Biochemist: The site's most distinctive residue is a loop phenylalanine, ringed by both chains of our antibody Fv. The target is a DUF1579 domain-containing protein from Erythrobacteraceae.

Target sequence: MTCEPLDLTGQWHGTYTYPRNYGPATPFLATIEDQAGSLFGSIIEPDAFHGSQETMEAAIAGHRAGRSVDFTKTYRGQQFGYENPVDYVGQLSSDGLSVSGVWSLIEHNGTFEMFREISLSAQVEDEASEEVHEALEL

Starting design: VH: EVQLVESGGGLVQPGGSLRLSCAASGFTFYYQDMHWVRQAPGKGLEWVASIDLEGDDTYYADSVKGRFTISADTSKNTAYLQMNSLRAEDTAVYYCARGPAGPSGDYKGTFEYWGQGTLVTVSS VL: DIQMTQSPSSLSASVGDRVTITCRASQSVDDDLAWYQQKPGKAPKLLIYSADKLLSGVPSRFSGSRSGTDFTLTISSLQPEDFATYYCQQDKSRPYTFGQGTKVEIK

Co-folded model of the target and the binder:
């Protein structure tokens, strides 16, 4: 079986931002499970808004249809300023390595991007194939 | 850490004017409103004014409408209260306040952060 | 305007006592009710938001509850540092209004 480039299962490193710098750009780590387009998982992000050392956790629940991605981030726990779910709508890139789009609340929205890394095993195979190709060009 | 610092209080005669400043640090301005709340000596708390962070919408208590103007400069993280036609009953400690610092909080008037207050005294 | 009526205006209690402060809204404010503590010469400090949610860092002896338009702040075991004036405040609609305050004195 070749790969399923539309599967979002994995660990994603992302950032969400506010228009006109209304809020801090905030990095996050998402761990996603994609079961035939049903998305669930978790997010970890720093509390960039208070400048504290606390880590904020959230749950992911949503859907993927083809390259279209739609999930809701719901913060865990009881923290003032973190109480509302945030909707994320984005597009998976053709190489399957990035998702970009828009997050939204009732009155505000902004943008996000998230990326996953290339497998180290795939890198080693690509390098080995390149070495063989170079050797044949003698 | 979030901090709010008021300045500009002092003694002024009835009919005079004063401008208060509220400098914010530990965060940039974002979609949360900024507010002024006052407390006359020995009395309770009274909401005075609010400004939407986008700077277009302002709201005032009836007791100050037409005399006070709230404004903000988001590039300086500073809110202002211009107080004109001051009266003795405006004598109070003036606090600036704001709602929660967070990515998904409500925009309601629950005040998580307060400055130390600045005293305005209006007397002959 | 939504009027907030606190009861009592003042009370005296001993360390370890259970203290209850009541706030009544003149109309429905849903859960849009906050409680503040203010010590002499200091700014108010938020304790409770959304009627019953304890702000992080506030001692667990503080709690809030709602029954219709009646709201209650409870201190389960009064401590010496709880000497202060307490205010309720609705944020359902502008003008945001406060109760008149309740002064808690330690015997």
């Amino acid at each position: 079986m070749t790969c399923e480039p539309l599967d979002l299962t994995g660990q994603w490193h992302g950032t969400y931002t506010y228009p006109r710098n209304y809020g801090p750009a905030t990095p996050f780590l998402a761990t996603i499970e994609d079961q035939a387009g049903s998305l669930f998982g978790s997010i970890i992000e720093p509390d960039a808004f208070h400048g504290s050392q606390e880590t904020m956790e959230a749950a992911i629940a949503g859907h993927r249809a083809g390259r279209s991605v739609d999930f809701t981030k719901t913060y865990r726990g009881q923290q003032f300023g973190y109480e509302n779910p945030v909707d994320y709508v984005g597009q998976l890139s053709s190489d399957g390595l990035s998702v970009s789009g828009v997050w939204s609340l009732i009155e505000h929205n902004g943008t996000f991007e998230m990326f996953r890394e290339i497998s180290l095993s795939a890198q080693v195979e690509d390098e080995a194939s390149e070495e063989v190709h170079e050797a044949l060009e003698l | 850490e979030v901090q709010l610092v008021e300045s500009g209080g002092g003694l002024v005669q009835p009919g005079g004017s004063l401008r208060l400043s509220c400098a914010a640090s530990g965060f940039t301005f974002y979609y949360q409103d900024m507010h002024w709340v006052r407390q006359a000596p020995g009395k309770g708390l009274e909401w005075v004014a609010s400004i939407d962070l986008e700077g277009d919408d302002t709201y005032y208590a009836d007791s100050v409408k037409g005399r006070f103007t709230i404004s903000a400069d988001t590039s300086k993280n500073t809110a202002y209260l211009q107080m004109n036609s001051l009266r003795a009953e405006d004598t109070a400690v003036y606090y600036c306040a704001r709602g929660p610092a967070g990515p998904s909080g409500d925009y309601k008037g629950t005040f998580e952060y307060w400055g130390q207050g600045t005293l305005v005294t209006v007397s002959s | 305007d939504i009027q907030m009526t606190q009861s009592p205006s003042s009370l005296s209690a001993s360390v370890g006592d259970r203290v209850t402060i009541t706030c009544r809204a003149s109309q429905s404010v849903d859960d849009d009710l906050a409680w503040y503590q203010q010590k002499p010469g200091k700014a108010p400090k938020l304790l409770i938001y959304s009627a019953d949610k304890l702000l992080s860092g506030v001692p667990s002896r503080f709690s809030g509850s709602r029954s219709g338009t009646d709201f209650t702040l409870t201190i389960s075991s009064l401590q010496p540092e709880d000497f202060a004036t307490y205010y309720c405040q609705q944020d359902k609609s502008r003008p945001y209004t406060f109760g008149q305050g309740t002064k808690v004195e330690i015997k």

Structural biologist: That is Phe80. Binder residues carry H: or L: for heavy or light chain, target residues have no prefix, and numbering is sequential along each chain. Every structure and binding change here is computed, not measured.

Biochemist: Would dropping H:F29Y/H:G105A from the panel mean missing a better binder?

Structural biologist: Yes, keep it; predicted binding improves, making it the best design so far. In CDR-H1, H:Phe29 only grazes Tyr22, whereas tyrosine lies against Tyr22, Gly23, Pro24 and Phe49. H:Ala105, in CDR-H3, retains glycine's backbone hydrogen bond to Gly81. The tyrosine looks the likelier cause, but the mutations arrive together.

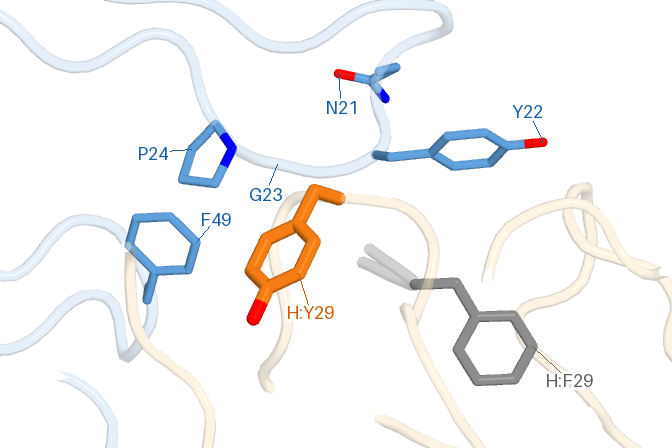
H:F29Y near Tyr22, Pro24 and Phe49, with the old side chain gray, the new one orange and target residues blue. Dashes in these pictures mark polar contacts in a single prediction; the discussion ignores those that don't recur across predictions.

Biochemist: Give me a call on H:Y30L/L:Y49D: keep, cut or indifferent?

Structural biologist: Cut; predicted binding is far worse. H:Tyr30 in CDR-H1 normally rests against Asn21 and Tyr22, and framework L:Tyr49 against Phe80. The mutant has no reliable placement, so its contacts are unknown. Losing either ring could matter, and aspartate is a poor partner for phenylalanine.

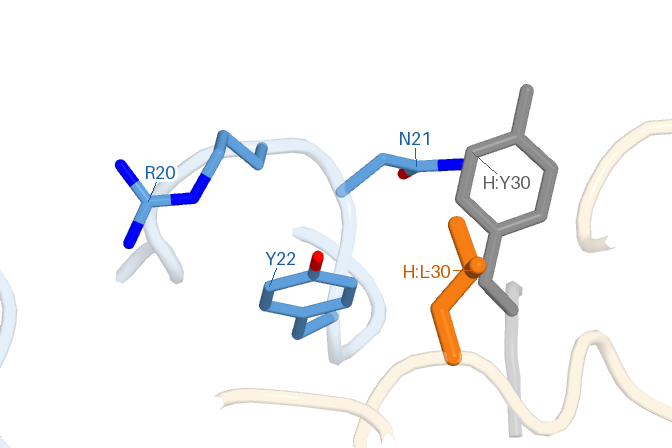
H:Y30L overlaid on the earlier pose, near Arg20, Asn21 and Tyr22.

Biochemist: How would H:A101P change the interaction?

Structural biologist: It is predicted to weaken it. H:Ala101 in CDR-H3 touches His50 and hydrogen-bonds to it through its backbone. Proline keeps the contact but loses the bond, plausibly because it has no amide hydrogen to donate.

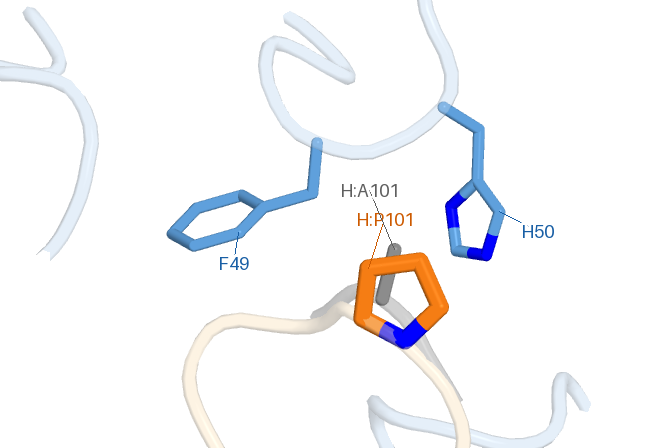
H:A101P beside Phe49 and His50.

Biochemist: What's the verdict on H:Y107R?

Structural biologist: Indifferent: no real predicted change. H:Tyr107 in CDR-H3 leans on His108. Arginine keeps that contact, adding a hydrogen bond to His108 and a salt bridge with Glu107. Those may merely repay the cost of taking a charge out of water. Tyrosine stays.

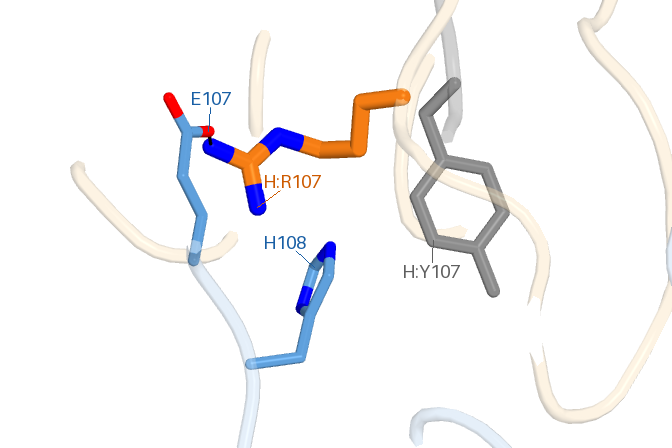
H:Y107R beside Glu107 and His108.

Biochemist: Evaluate the effect of H:T28V/H:T110P on affinity.

Structural biologist: Predicted affinity decreases. In CDR-H1, H:Thr28 skims Pro24 and valine skims Phe49, while H:110 in CDR-H3 meets Phe80 as either residue. The clearer change is that H:Tyr29 loses Gly23, Pro24 and Phe49, suggesting that one or both mutations unseat it.

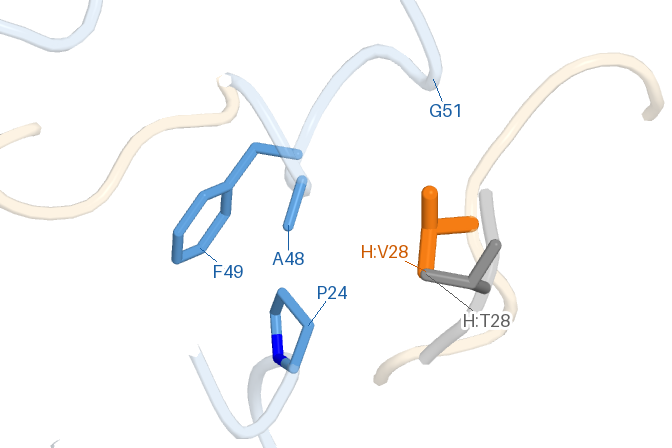
H:T28V near Pro24 and Phe49.

Biochemist: Would I miss a better binder by skipping H:Y29M/H:Y113L?

Structural biologist: No, drop it; predicted binding declines. Methionine holds none of H:Tyr29's contacts, and leucine gives up the hydrogen bond from H:Tyr113, in CDR-H3, to His50. Neither replacement has a ring or hydroxyl, and either could be responsible.

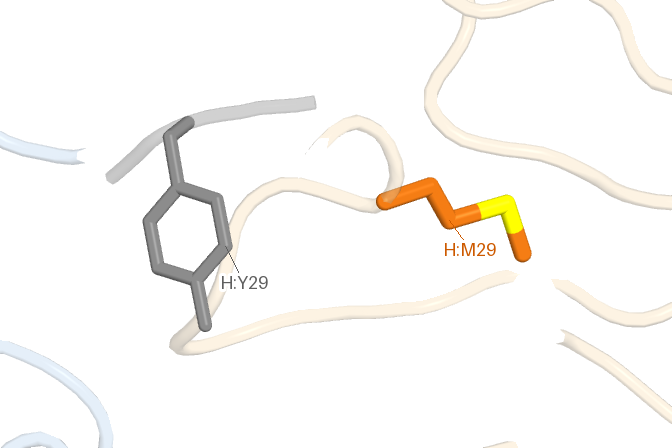
H:Y29M, with no target residue close enough to draw.

Biochemist: Keep, cut or indifferent on H:F27Y/H:P103Y?

Structural biologist: Cut; predicted binding falls sharply, and no dependable pose emerges. H:Phe27 in CDR-H1 has no lasting target contact, but H:Pro103 in CDR-H3 nestles among Tyr16, Phe49, Tyr75 and Tyr82. I suspect tyrosine overfills that aromatic pocket, though the pairing leaves this uncertain.

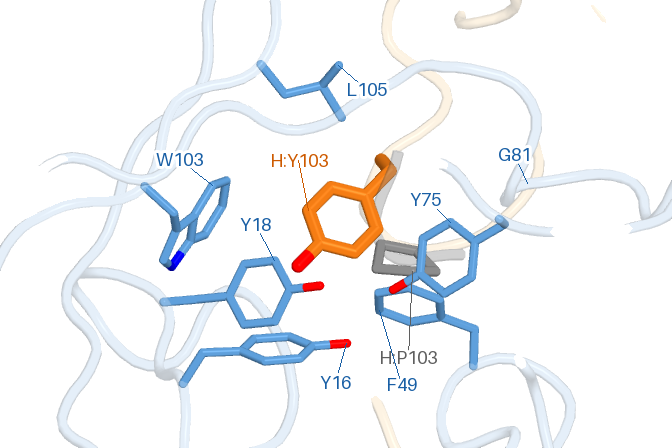
H:P103Y among Tyr16, Tyr18, Phe49 and Tyr75.

Biochemist: What would H:S104I do to the interaction?

Structural biologist: It would weaken it greatly, by prediction. H:Ser104 in CDR-H3 hydrogen-bonds to the backbone of Gly81, Glu83 and Asn84 and touches Leu105. Isoleucine loses those bonds and only brushes Gly81, Leu105 and His108. A bulky hydrocarbon apparently can't replace a small hydroxyl group against this polar backbone.

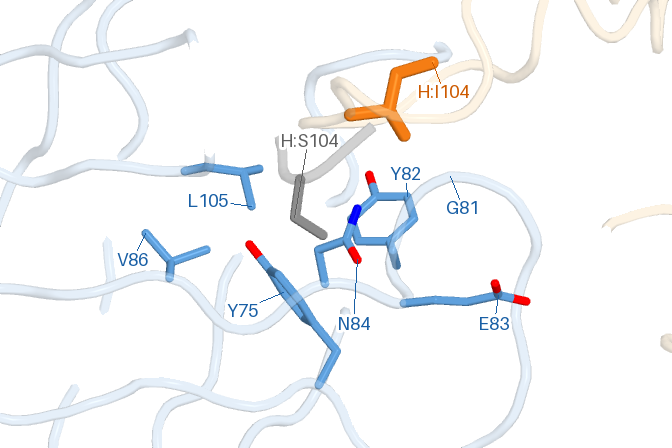
H:S104I near Gly81, Glu83, Asn84 and Leu105.

Biochemist: And the verdict on H:E54W/L:L54H?

Structural biologist: Favorable: stronger predicted binding, so this becomes the best design so far. In CDR-H2, H:Glu54 touches only Tyr22, while tryptophan spreads across Tyr18, Pro19, Tyr22 and His108, rings that suit its broad face. L:54, in CDR-L2, stays off the target as either residue. That points to tryptophan without isolating it; both mutations carry forward.

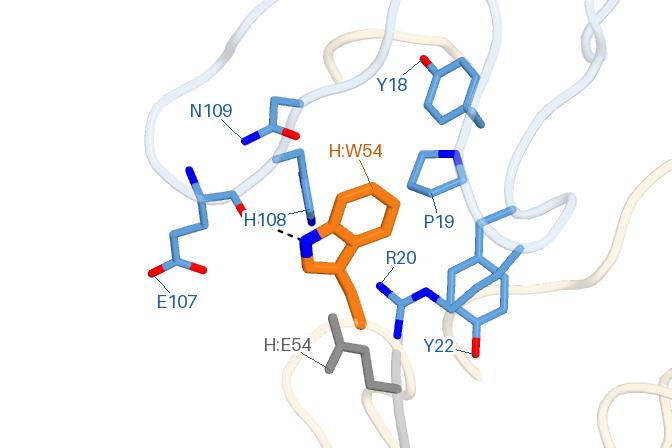
H:E54W with Tyr18, Pro19, Tyr22 and His108.

Biochemist: Evaluate H:Y29F for affinity.

Structural biologist: Predicted affinity drops steeply. In the best design so far, H:Tyr29 contacts the stretch from Asn21 to Pro24 plus Phe49, and hydrogen-bonds to Phe49's backbone. Phenylalanine holds none of this, and H:Tyr30 and H:Gln32 lose their bonds to Asn21 and Tyr22. Only the hydroxyl differs, so I infer that it helps anchor the whole loop.

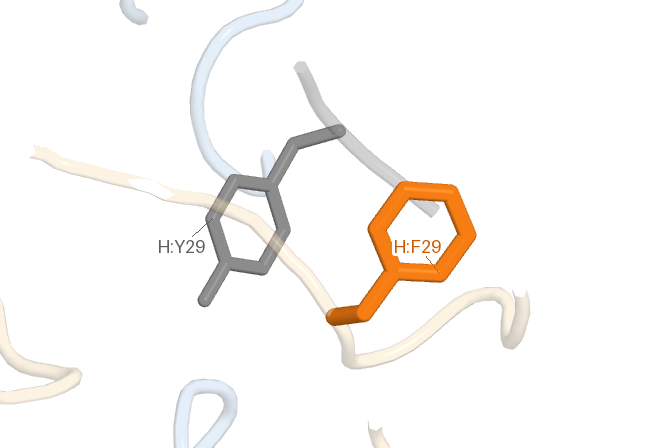
H:Y29F, with no target residue within drawing range.

Biochemist: If I leave out H:P100Q/H:Y107R, do I miss a better binder?

Structural biologist: No; predicted binding is much poorer. In CDR-H3, glutamine keeps H:Pro100's contact with Phe80 and adds Gly81. H:Tyr107 now rests on Phe80 and Glu83, whereas arginine hardly reaches Glu83. Arginine was neutral earlier, so losing proline's rigidity may be the trouble, but the changed surroundings of H:107 prevent a firm assignment.

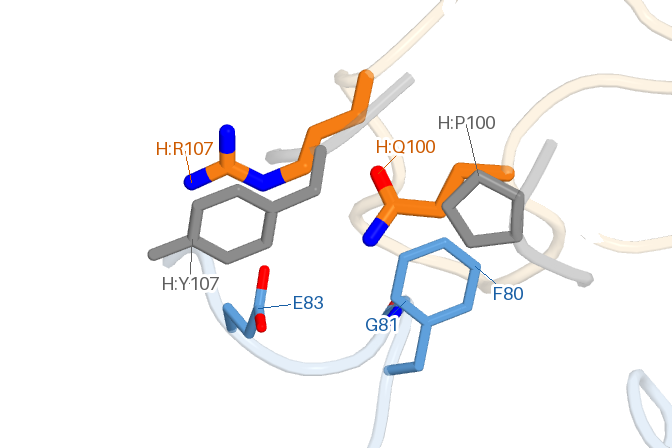
H:P100Q/H:Y107R near Phe80, Gly81 and Glu83.

Biochemist: Your call on H:Y29L/H:S104T?

Structural biologist: Cut; predicted binding worsens greatly. Leucine loses all of H:Tyr29's contacts, and the neighboring bonds to Asn21 and Tyr22 go too. Threonine, which retains a hydroxyl, still hydrogen-bonds to Gly81, Glu83 and Asn84 and adds contact with Tyr75 and Tyr82. Leucine is the stronger suspect, though threonine isn't tested alone.

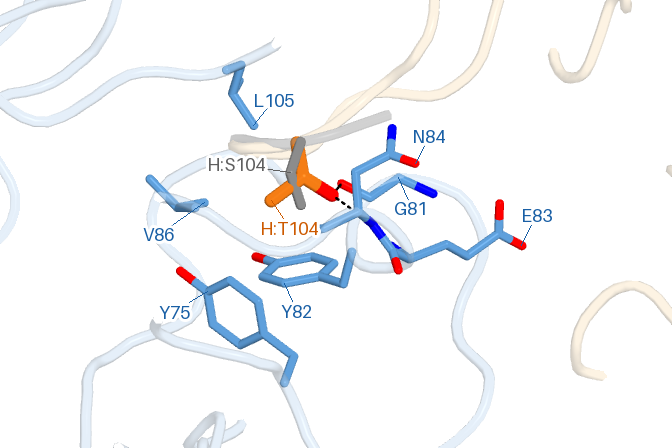
H:S104T near Tyr75, Gly81, Tyr82, Glu83 and Asn84.

Biochemist: How would H:Y29W/L:K53S affect the interaction?

Structural biologist: They are expected to weaken it. Tryptophan only skims Asn21 through Pro24 and loses tyrosine's hold on Phe49, so a larger ring seems no substitute. In CDR-L2, L:Lys53 lies against Gln78, which the shorter serine scarcely reaches. Both losses may contribute.

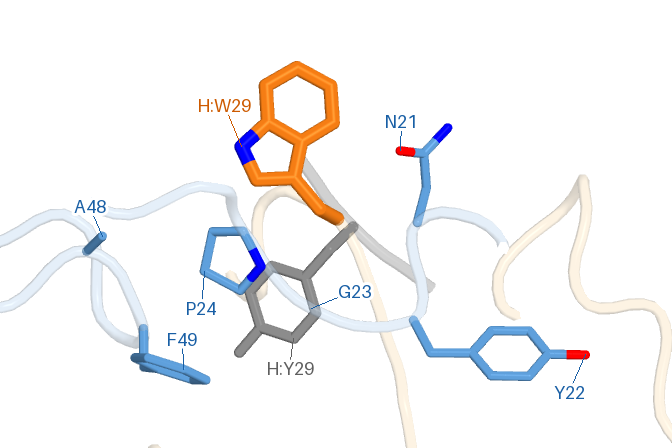
H:Y29W near Asn21, Tyr22, Pro24 and Phe49.

Biochemist: What's the verdict on H:Y31K?

Structural biologist: Unfavorable: far weaker predicted binding. H:Tyr31 in CDR-H1 just brushes Tyr22, and lysine actually touches it more, so direct contacts don't explain this. H:Tyr29 and H:Tyr30 lose their bonds to Phe49 and Asn21, hinting that the ring supports the loop's shape.

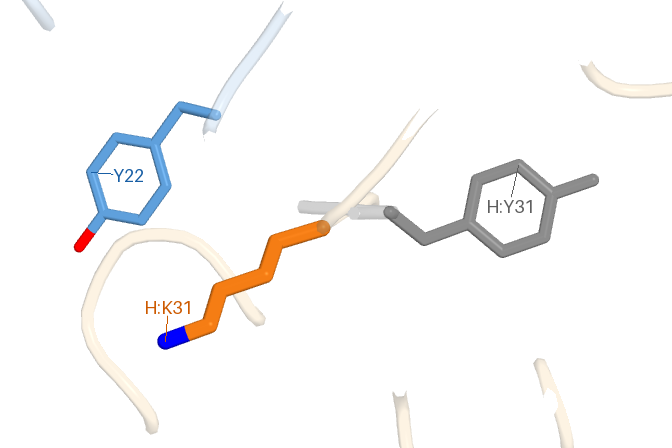
H:Y31K beside Tyr22.

Biochemist: Evaluate H:Y29F/H:W54D.

Structural biologist: Predicted affinity decreases greatly. Phenylalanine again loses H:Tyr29's contacts. Aspartate gives up tryptophan's spread over Tyr18, Pro19 and Tyr22, and only grazes His108 and the like-charged Glu107. H:Y29F alone already causes a large drop, so aspartate's share is unclear.

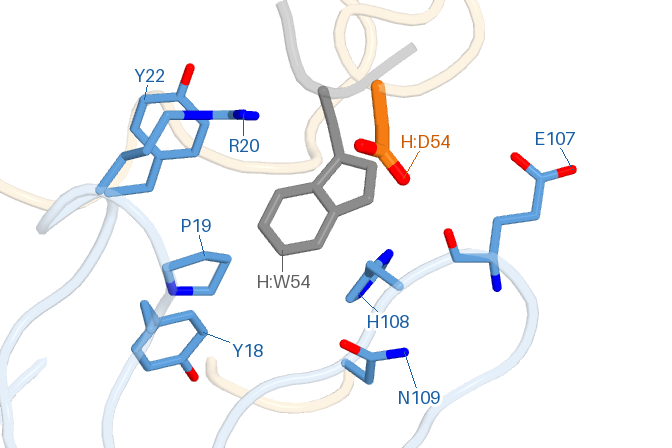
H:W54D near Tyr18, Pro19, Tyr22, Glu107 and His108.

Biochemist: Would dropping H:D106K mean missing a better binder?

Structural biologist: Yes, keep it; predicted binding improves, and it becomes the best design so far. At this CDR-H3 position, aspartate and lysine both touch Glu83 and hydrogen-bond to it through their backbone. No salt bridge appears, so the contacts don't explain the gain. Relief of repulsion between neighboring acids is my inference.

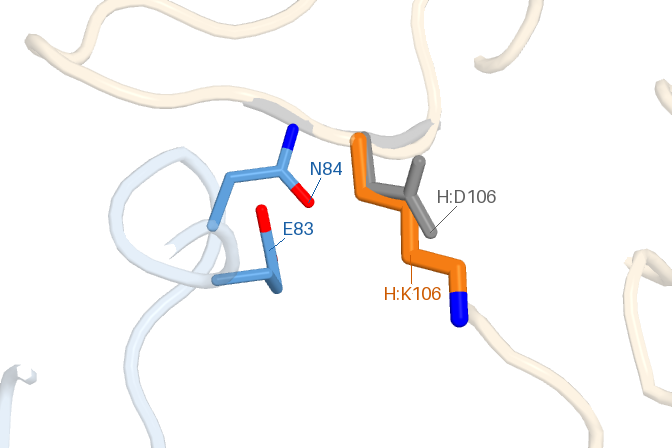
H:D106K beside Glu83 and Asn84.

Biochemist: Which design comes out best overall?

Structural biologist: That one, carrying H:F29Y/H:E54W/H:G105A/H:D106K/L:L54H. Its interface is confidently modelled, and it is predicted to bind far better than the start.

Final design: VH: EVQLVESGGGLVQPGGSLRLSCAASGFTYYYQDMHWVRQAPGKGLEWVASIDLWGDDTYYADSVKGRFTISADTSKNTAYLQMNSLRAEDTAVYYCARGPAGPSAKYKGTFEYWGQGTLVTVSS VL: DIQMTQSPSSLSASVGDRVTITCRASQSVDDDLAWYQQKPGKAPKLLIYSADKHLSGVPSRFSGSRSGTDFTLTISSLQPEDFATYYCQQDKSRPYTFGQGTKVEIK

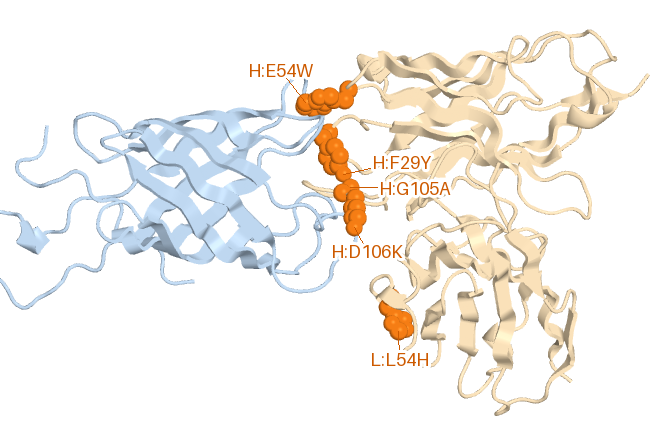
The final complex, with the target pale blue, the binder pale orange and side chains that differ from the start as orange spheres.

Biochemist: So what does this target want from a binder?

Structural biologist: The predictions favor aromatic side chains around the Tyr22 loop. H:29 needs tyrosine, its ring against that loop and its hydroxyl apparently holding Phe49's backbone. H:Tyr30 and H:Tyr31 are best retained, and tryptophan seems to suit H:54, covering Tyr18, Pro19, Tyr22 and His108.

In CDR-H3 they favor compact residues: H:Ala101 with its backbone available to His50, H:Pro103 in the aromatic pocket, and a small hydroxyl side chain at H:104 facing Gly81 through Asn84. Lysine is preferred to aspartate at H:106, beside Glu83. Phe80 stays enclosed by H:Pro100, H:Thr110, H:Glu112, L:Leu46, L:Tyr49 and L:Leu55, though none of those is tested singly.

They argue against replacing H:Tyr29, or putting lysine at H:31, proline at H:101 or isoleucine at H:104. On weaker evidence from paired mutations, they also discourage bulk at H:103 and acids at H:54 or L:49.